# Side-chain choices in a minibinder for a DUF433 protein

The target is a DUF433 domain-containing protein from the Terrabacteria group.

Target sequence: MALKDLEQQLLSLSPSEKLQAIALLAQSLGSHWQGIEKTPRVCGGEARISHTRIPVWVLVEARRLGYTDTELLTSYPSITATDLAHACAYAEAHPDEIDLAIERNEVA

Starting binder sequence: QSPIVRVGRALAISLDRAETRRELIRFIRTLERLLEENRGDKKIYGLIKIFLRLSKFLKKHDEKYSPENQ

Predicted structure:
Amino acid sequence: MALKDLEQQLLSLSPSEKLQAIALLAQSLGSHWQGIEKTPRVCGGEARISHTRIPVWVLVEARRLGYTDTELLTSYPSITATDLAHACAYAEAHPDEIDLAIERNEVA
Amino acid sequence: QSPIVRVGRALAISLDRAETRRELIRFIRTLERLLEENRGDKKIYGLIKIFLRLSKFLKKHDEKYSPENQ
Repeated sequence: MALKDLEQQLLSLSPSEKLQAIALLAQSLGSHWQGIEKTPRVCGGEARISHTRIPVWVLVEARRLGYTDTELLTSYPSITATDLAHACAYAEAHPDEIDLAIERNEVA
Repeated sequence: QSPIVRVGRALAISLDRAETRRELIRFIRTLERLLEENRGDKKIYGLIKIFLRLSKFLKKHDEKYSPENQ
């Protein structure tokens, strides 16, 4: 009903915009942890993109330094736009966890 | 491609290729040198610093690079 009225607009989105919309909807459904794992002994048990050793805090810190999503995806060919969307949704849902992780890793 | 994307891609590939603790340590040393060489470019400096912090974090906390596995 309402979704059918939005169909044309949704299908006309660019690939990047479609993935941002998917992340937004997943977050609203409480599924924003999809694609993010915590595994003891992998990245110290911190939240990471599944199948990678890229912790969520790294991506958040890069965005805070001004890297665009396009720059990140081009620099990390092993992650997809969906992976980045999941990481950002996770960080929005767990801001204190991610802020603490960034703070703990500032001693470089 | 912009310089920042070219550098980021090269660093990500280099980190992915570090299969052992010794290779990661070598990459960390390379990052430390690159950090010094790029002090004049805030965005590139920041990117190198993120990779350095990630690499040191992995060296300390990831089983792939544990001394027991090397």

Every structure and binding effect described here is computed, not measured.

## Helix 3 and the polar contacts

Problem: On binder helix 3, F51 grazes target Y76. In the following loop, D62 forms a salt bridge with target R53 and hydrogen-bonds to the backbone of target C43. What do F51M and D62M do together?

Solution: The pair scores far below the start, which remains the working design. The variant has no reliable predicted placement. Losing the aspartate's charge is a plausible cause, but this step cannot separate the replacements.

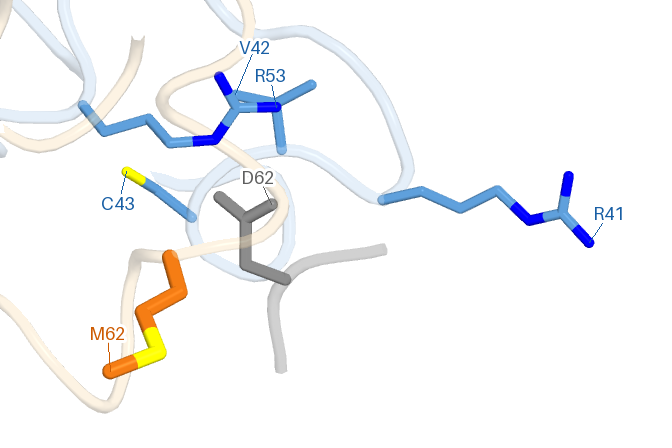
D62M, overlaid on the earlier pose, shows the old side chain in gray, the new in orange and target R41, V42, C43 and R53 in blue. Each close-up shows one of several predicted models, with close polar atoms joined by dashes; the text counts only contacts that most of the models share.

Problem: Binder K43, on helix 3, pairs with target E71, lies against Y67 and hydrogen-bonds to the G66 backbone. How does K43F fare?

Solution: It scores below the working design, with no dependable placement. Phenylalanine can supply neither polar interaction, which probably explains the drop.

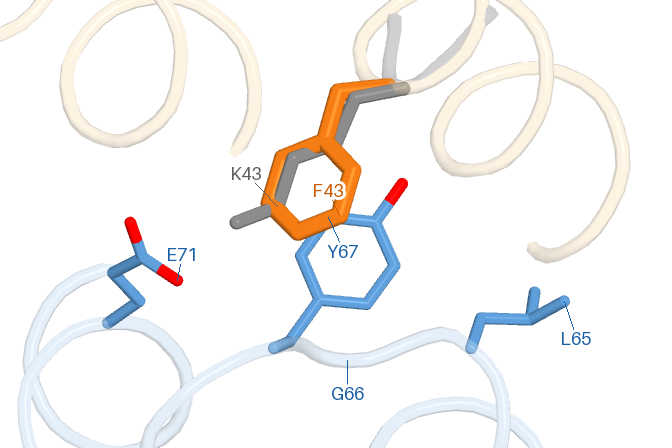
K43F is shown with target G66, Y67 and E71.

Problem: Binder R9, on helix 1, hydrogen-bonds to the backbone of target T74. What follows from R9S?

Solution: The variant scores about level, and R9 stays. Serine only brushes target T74 and S75, suggesting that the bond adds little here.

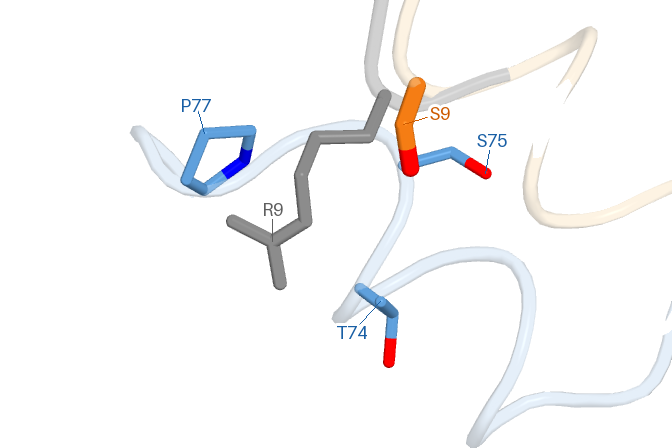
R9S appears with target T74, S75 and P77.

Problem: Binder I44, on helix 3, has no lasting target contact, while loop residue E63 touches target R41 and bonds to it backbone to backbone. What about I44M with E63T?

Solution: Together they score below the working design. Their placement is uncertain, and either replacement could be responsible.

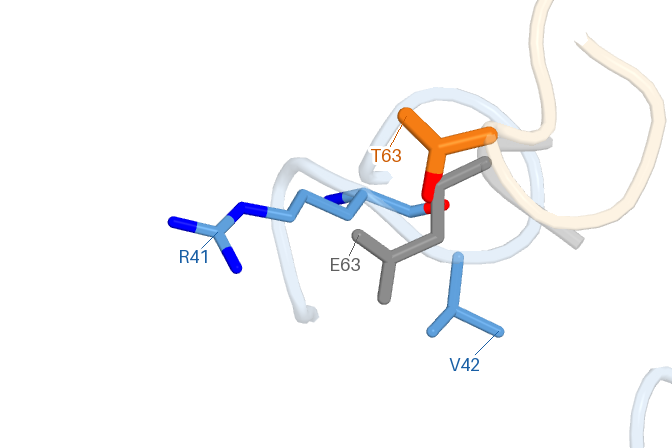
E63T is shown with target R41 and V42.

Problem: Binder H61, ending helix 3, rests against target G44, and their backbones share a hydrogen bond. How does H61N compare?

Solution: It scores about the same, so H61 remains. Asparagine keeps the backbone bond, and the ring appears dispensable.

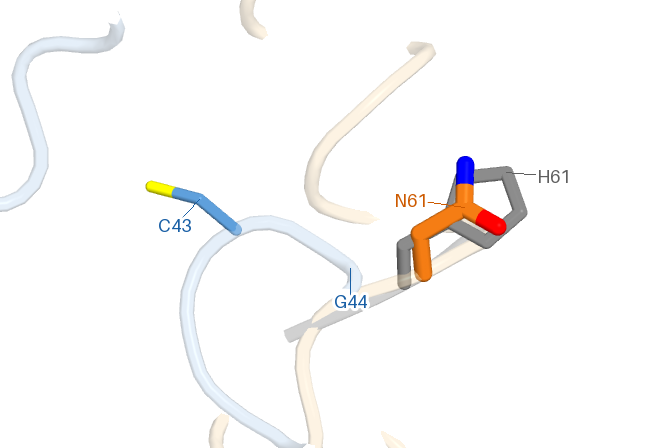
H61N appears with target C43 and G44.

## Around target Y67, E71 and E61

Problem: Binder I4, on helix 1, leans on target Y67. What does I4Y do?

Solution: It scores above the start and becomes the working design. Tyrosine also meets Y67, perhaps offering that ring a broader surface.

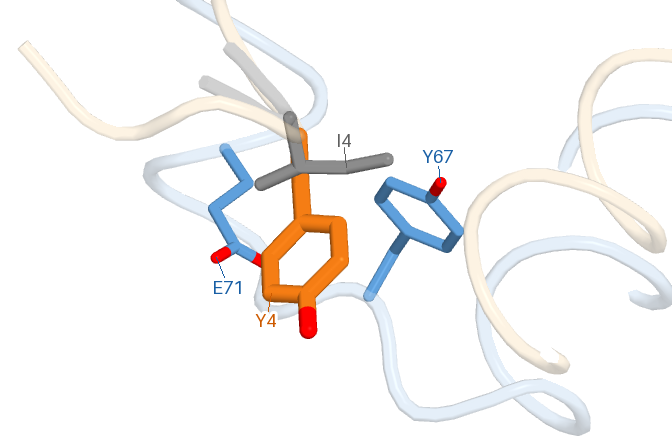
I4Y is shown with target Y67 and E71.

Problem: Binder V5, on helix 1, touches target E71 and T74. Binder R53, on helix 3, pairs with target E61 and hydrogen-bonds to the I102 and N105 backbones. How do V5Y and R53Y fare together?

Solution: This step scores far below the working design and yields no trustworthy placement. Crowding at position 5 or loss of arginine's polar network could each contribute.

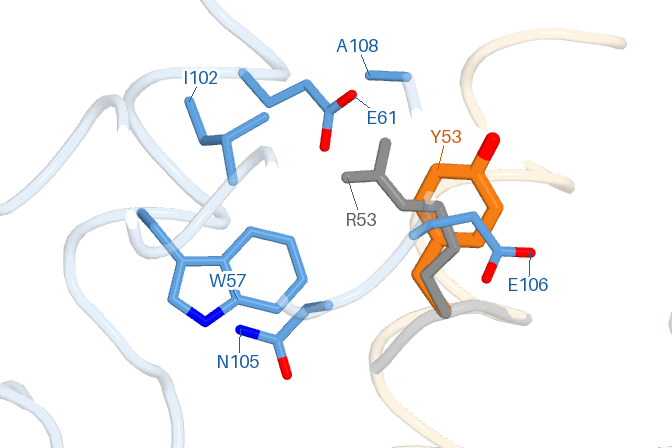
Binder R53Y appears with target E61, I102, N105 and E106.

Problem: Binder K43 still hydrogen-bonds to target G66 and pairs with E71, and its backbone bonds to Y67. What happens with K43E?

Solution: The result is far below the working design. No clear placement emerges, but the reversed charge would be expected to repel target E71.

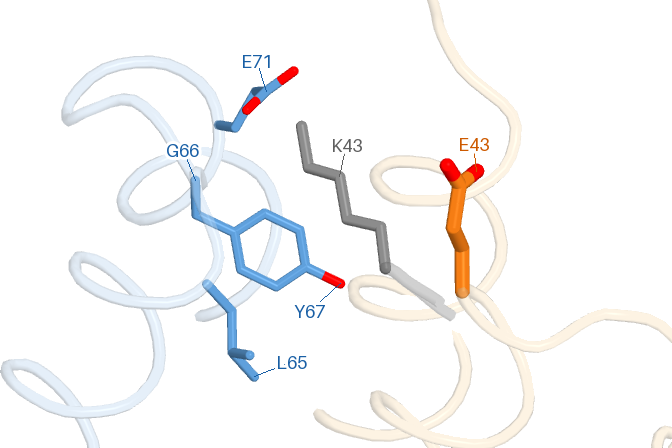
K43E is shown with target G66, Y67 and E71.

## The ends of helix 3 and the following loop

Problem: In the working design, binder H61 simply rests against target G44. How does H61Q fare?

Solution: Glutamine scores below histidine, although its backbone bonds to that of G44. The contacts do not explain why it fares differently from asparagine.

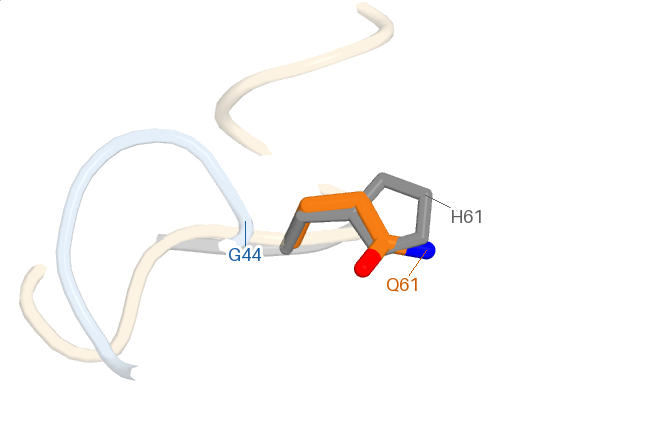
H61Q appears with target G44.

Problem: Binder loop residue D62 pairs with target R53 and bonds to the C43 backbone. What does D62K do?

Solution: It scores far below the working design and cannot be placed reliably. Lysine would face another positive charge. With the earlier methionine variant, this suggests that the site needs an acid.

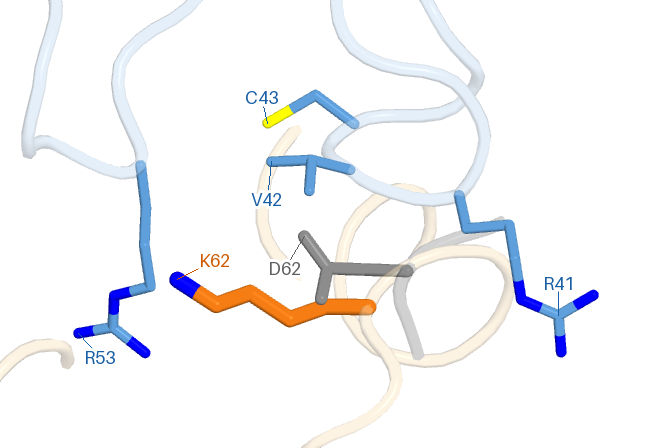
D62K is shown with target V42, C43 and R53.

Problem: Binder K43 contacts target G66, Y67 and E71. How does K43F fare now that the binder carries Y4?

Solution: This time it scores far below the working design, again without a settled placement. A ring seems a poor substitute for a positive charge near E71.

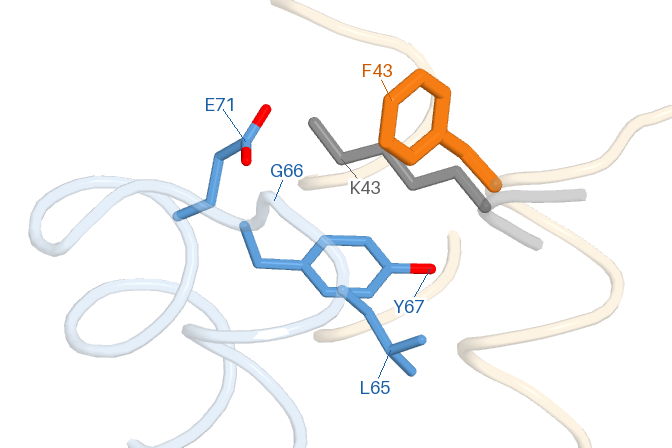
K43F appears with target L65, G66, Y67 and E71.

Problem: Binder loop residue E63 meets target R41 through both a backbone hydrogen bond and a salt bridge. What follows from E63P?

Solution: Proline scores far below the working design, leaving the placement unresolved. It lacks both a charge and a backbone NH, and it restricts loop shape; any of these could matter.

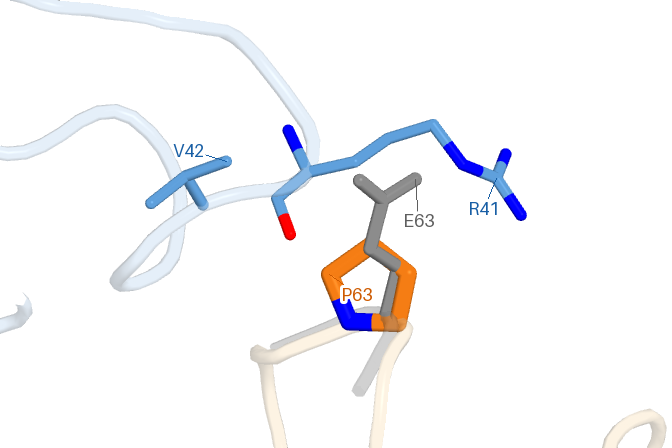
E63P is overlaid on the earlier pose beside target R41 and V42.

## Along helices 1 and 3

Problem: Binder Y4 lies against target Y67. How does Y4H compare?

Solution: Histidine scores above tyrosine and enters the working design. It keeps the Y67 contact while touching and hydrogen-bonding to target E71, and binder R9 gains contact with target S75. The added bond may account for the rise.

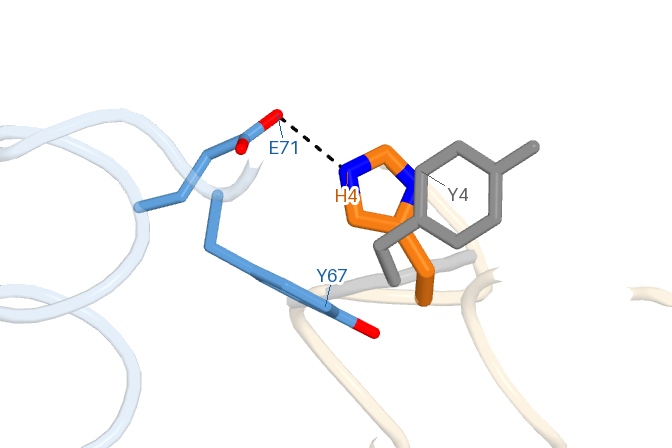
Y4H is shown with target Y67 and E71.

Problem: Binder K59, on helix 3, makes no persistent target contact. What does K59L do?

Solution: The two score about level, and K59 stays. Leucine does not engage the target either, which probably explains the tie.

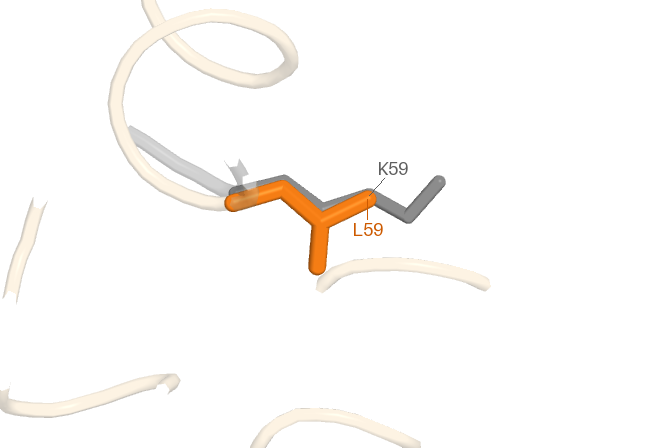
K59L is shown with no target residue near enough to draw.

Problem: Binder K56, on helix 3, touches target A108. What about K56R?

Solution: It scores roughly even with the working design and is not kept. Arginine finds no lasting partner, so the A108 contact seems to count for little.

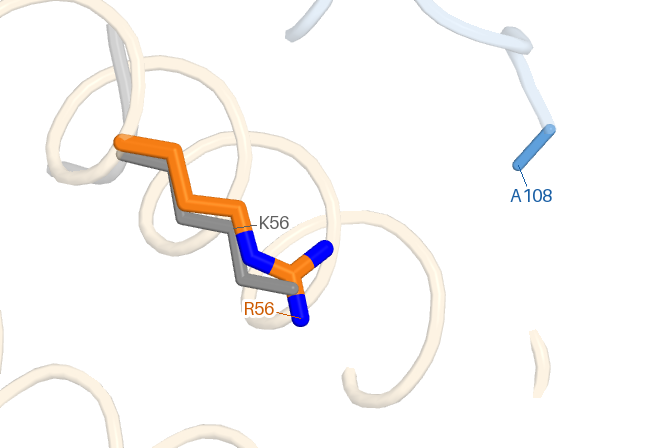
K56R appears with target A108.

Problem: Binder V5 nestles against target E71 and T74. How does V5Q fare?

Solution: It scores far below the working design. Glutamine touches the same residues, but neighboring binder H4 loses its contact and hydrogen bond with E71. A larger side chain may disturb this corner, which also fits the earlier pair containing V5Y.

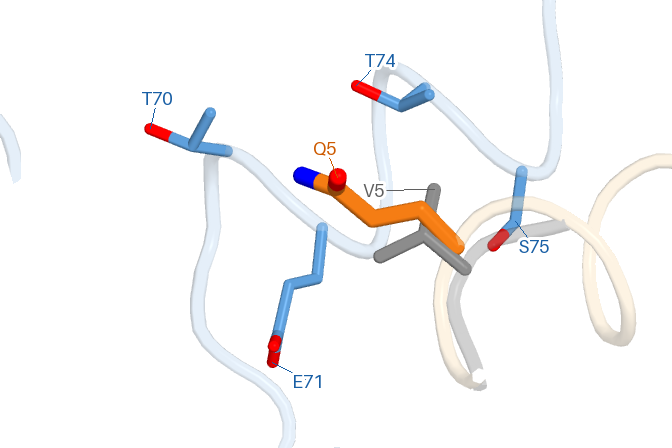
V5Q is shown with target T70, E71, T74 and S75.

Problem: Binder L47, on helix 3, sits against target Y67. What happens with L47T?

Solution: The replacement scores above the working design and is carried forward. Threonine hydrogen-bonds to Y67, as does the backbone of binder H4, and binder R53 gains a bond to the target E106 backbone. Binder K43 loses its bonds to target G66 and Y67. A small hydroxyl-bearing residue may suit the polar part of Y67 well enough to outweigh those losses.

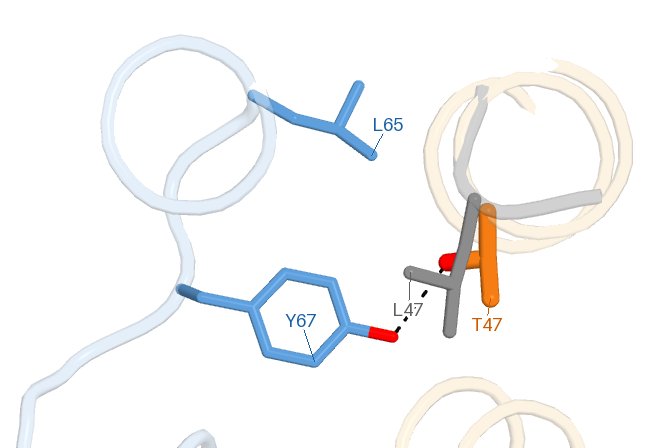
L47T appears with target L65 and Y67.

Problem: Binder F57, on helix 3, fits against target C43, E46 and N105. What does F57Y do?

Solution: Tyrosine scores far below the working design. It adds hydrogen bonds to target E46 and the C43 backbone, while binder R53 loses its bond to target E106. Accommodating the hydroxyl and stripping away its water may cost more than the new bonds return.

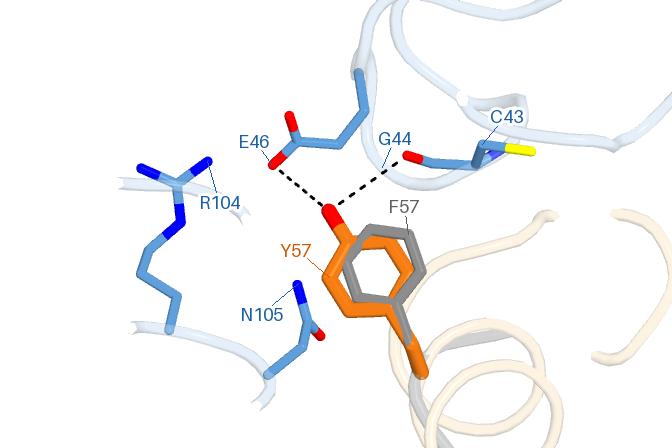
F57Y is shown with target C43, G44, E46 and N105.

Problem: On binder helix 1, H4 hydrogen-bonds to target Y67 and E71, and A12 touches target Y76. How do H4Y and A12S fare together?

Solution: The pair scores above the working design, and both are kept. Y4 retains both bonds and lies against E71, while S12 trades the Y76 contact for a hydrogen bond to the target S75 backbone. That bond may help, but neither replacement is isolated here, and tyrosine scores below histidine in the earlier setting.

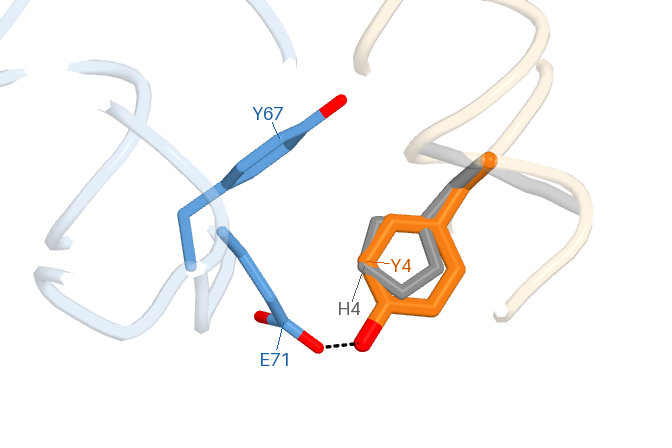
H4Y appears with target Y67 and E71.

## The whole interface

The best design carries I4Y, A12S and L47T. It scores far above the start, and its interface is predicted with confidence.

Final binder sequence: QSPYVRVGRALSISLDRAETRRELIRFIRTLERLLEENRGDKKIYGTIKIFLRLSKFLKKHDEKYSPENQ

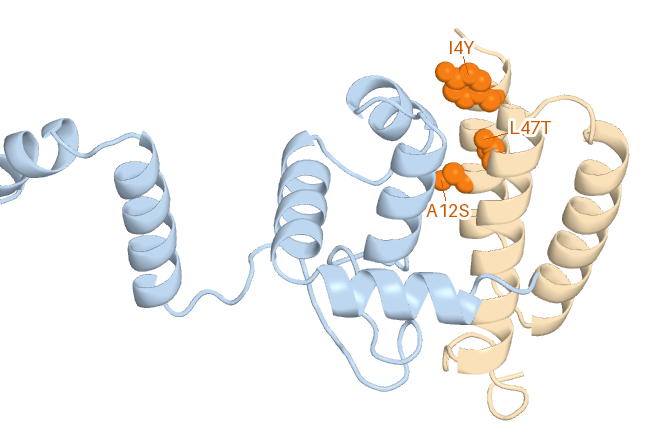
The final complex shows the target in pale blue and the binder in pale orange, with side chains that differ from the start as orange spheres.

Around target Y67 and E71, the predictions favor a ring that can hydrogen-bond at binder position 4, a compact valine at 5 and threonine at 47. Serine at 12 is supported only alongside Y4. Lysine is preferred to phenylalanine or glutamate at 43, although it is not among the final design's steady contacts.

Along helix 3, binder I50, F51, L54, F57 and L58 form the modelled nonpolar face, and binder R53 pairs with target E61. Of these, only F57 is varied alone, and the predictions prefer its ring without a hydroxyl. In the binder loop, they favor acids at 62 and 63, facing target R53 and R41. Binder positions 9, 56 and 59 tolerate the replacements tried, and 61 accepts asparagine more readily than glutamine.

For predicted binding, the things to avoid are reversed charges at binder positions 43 and 62, larger side chains at 5, proline at 63 and tyrosine at 57.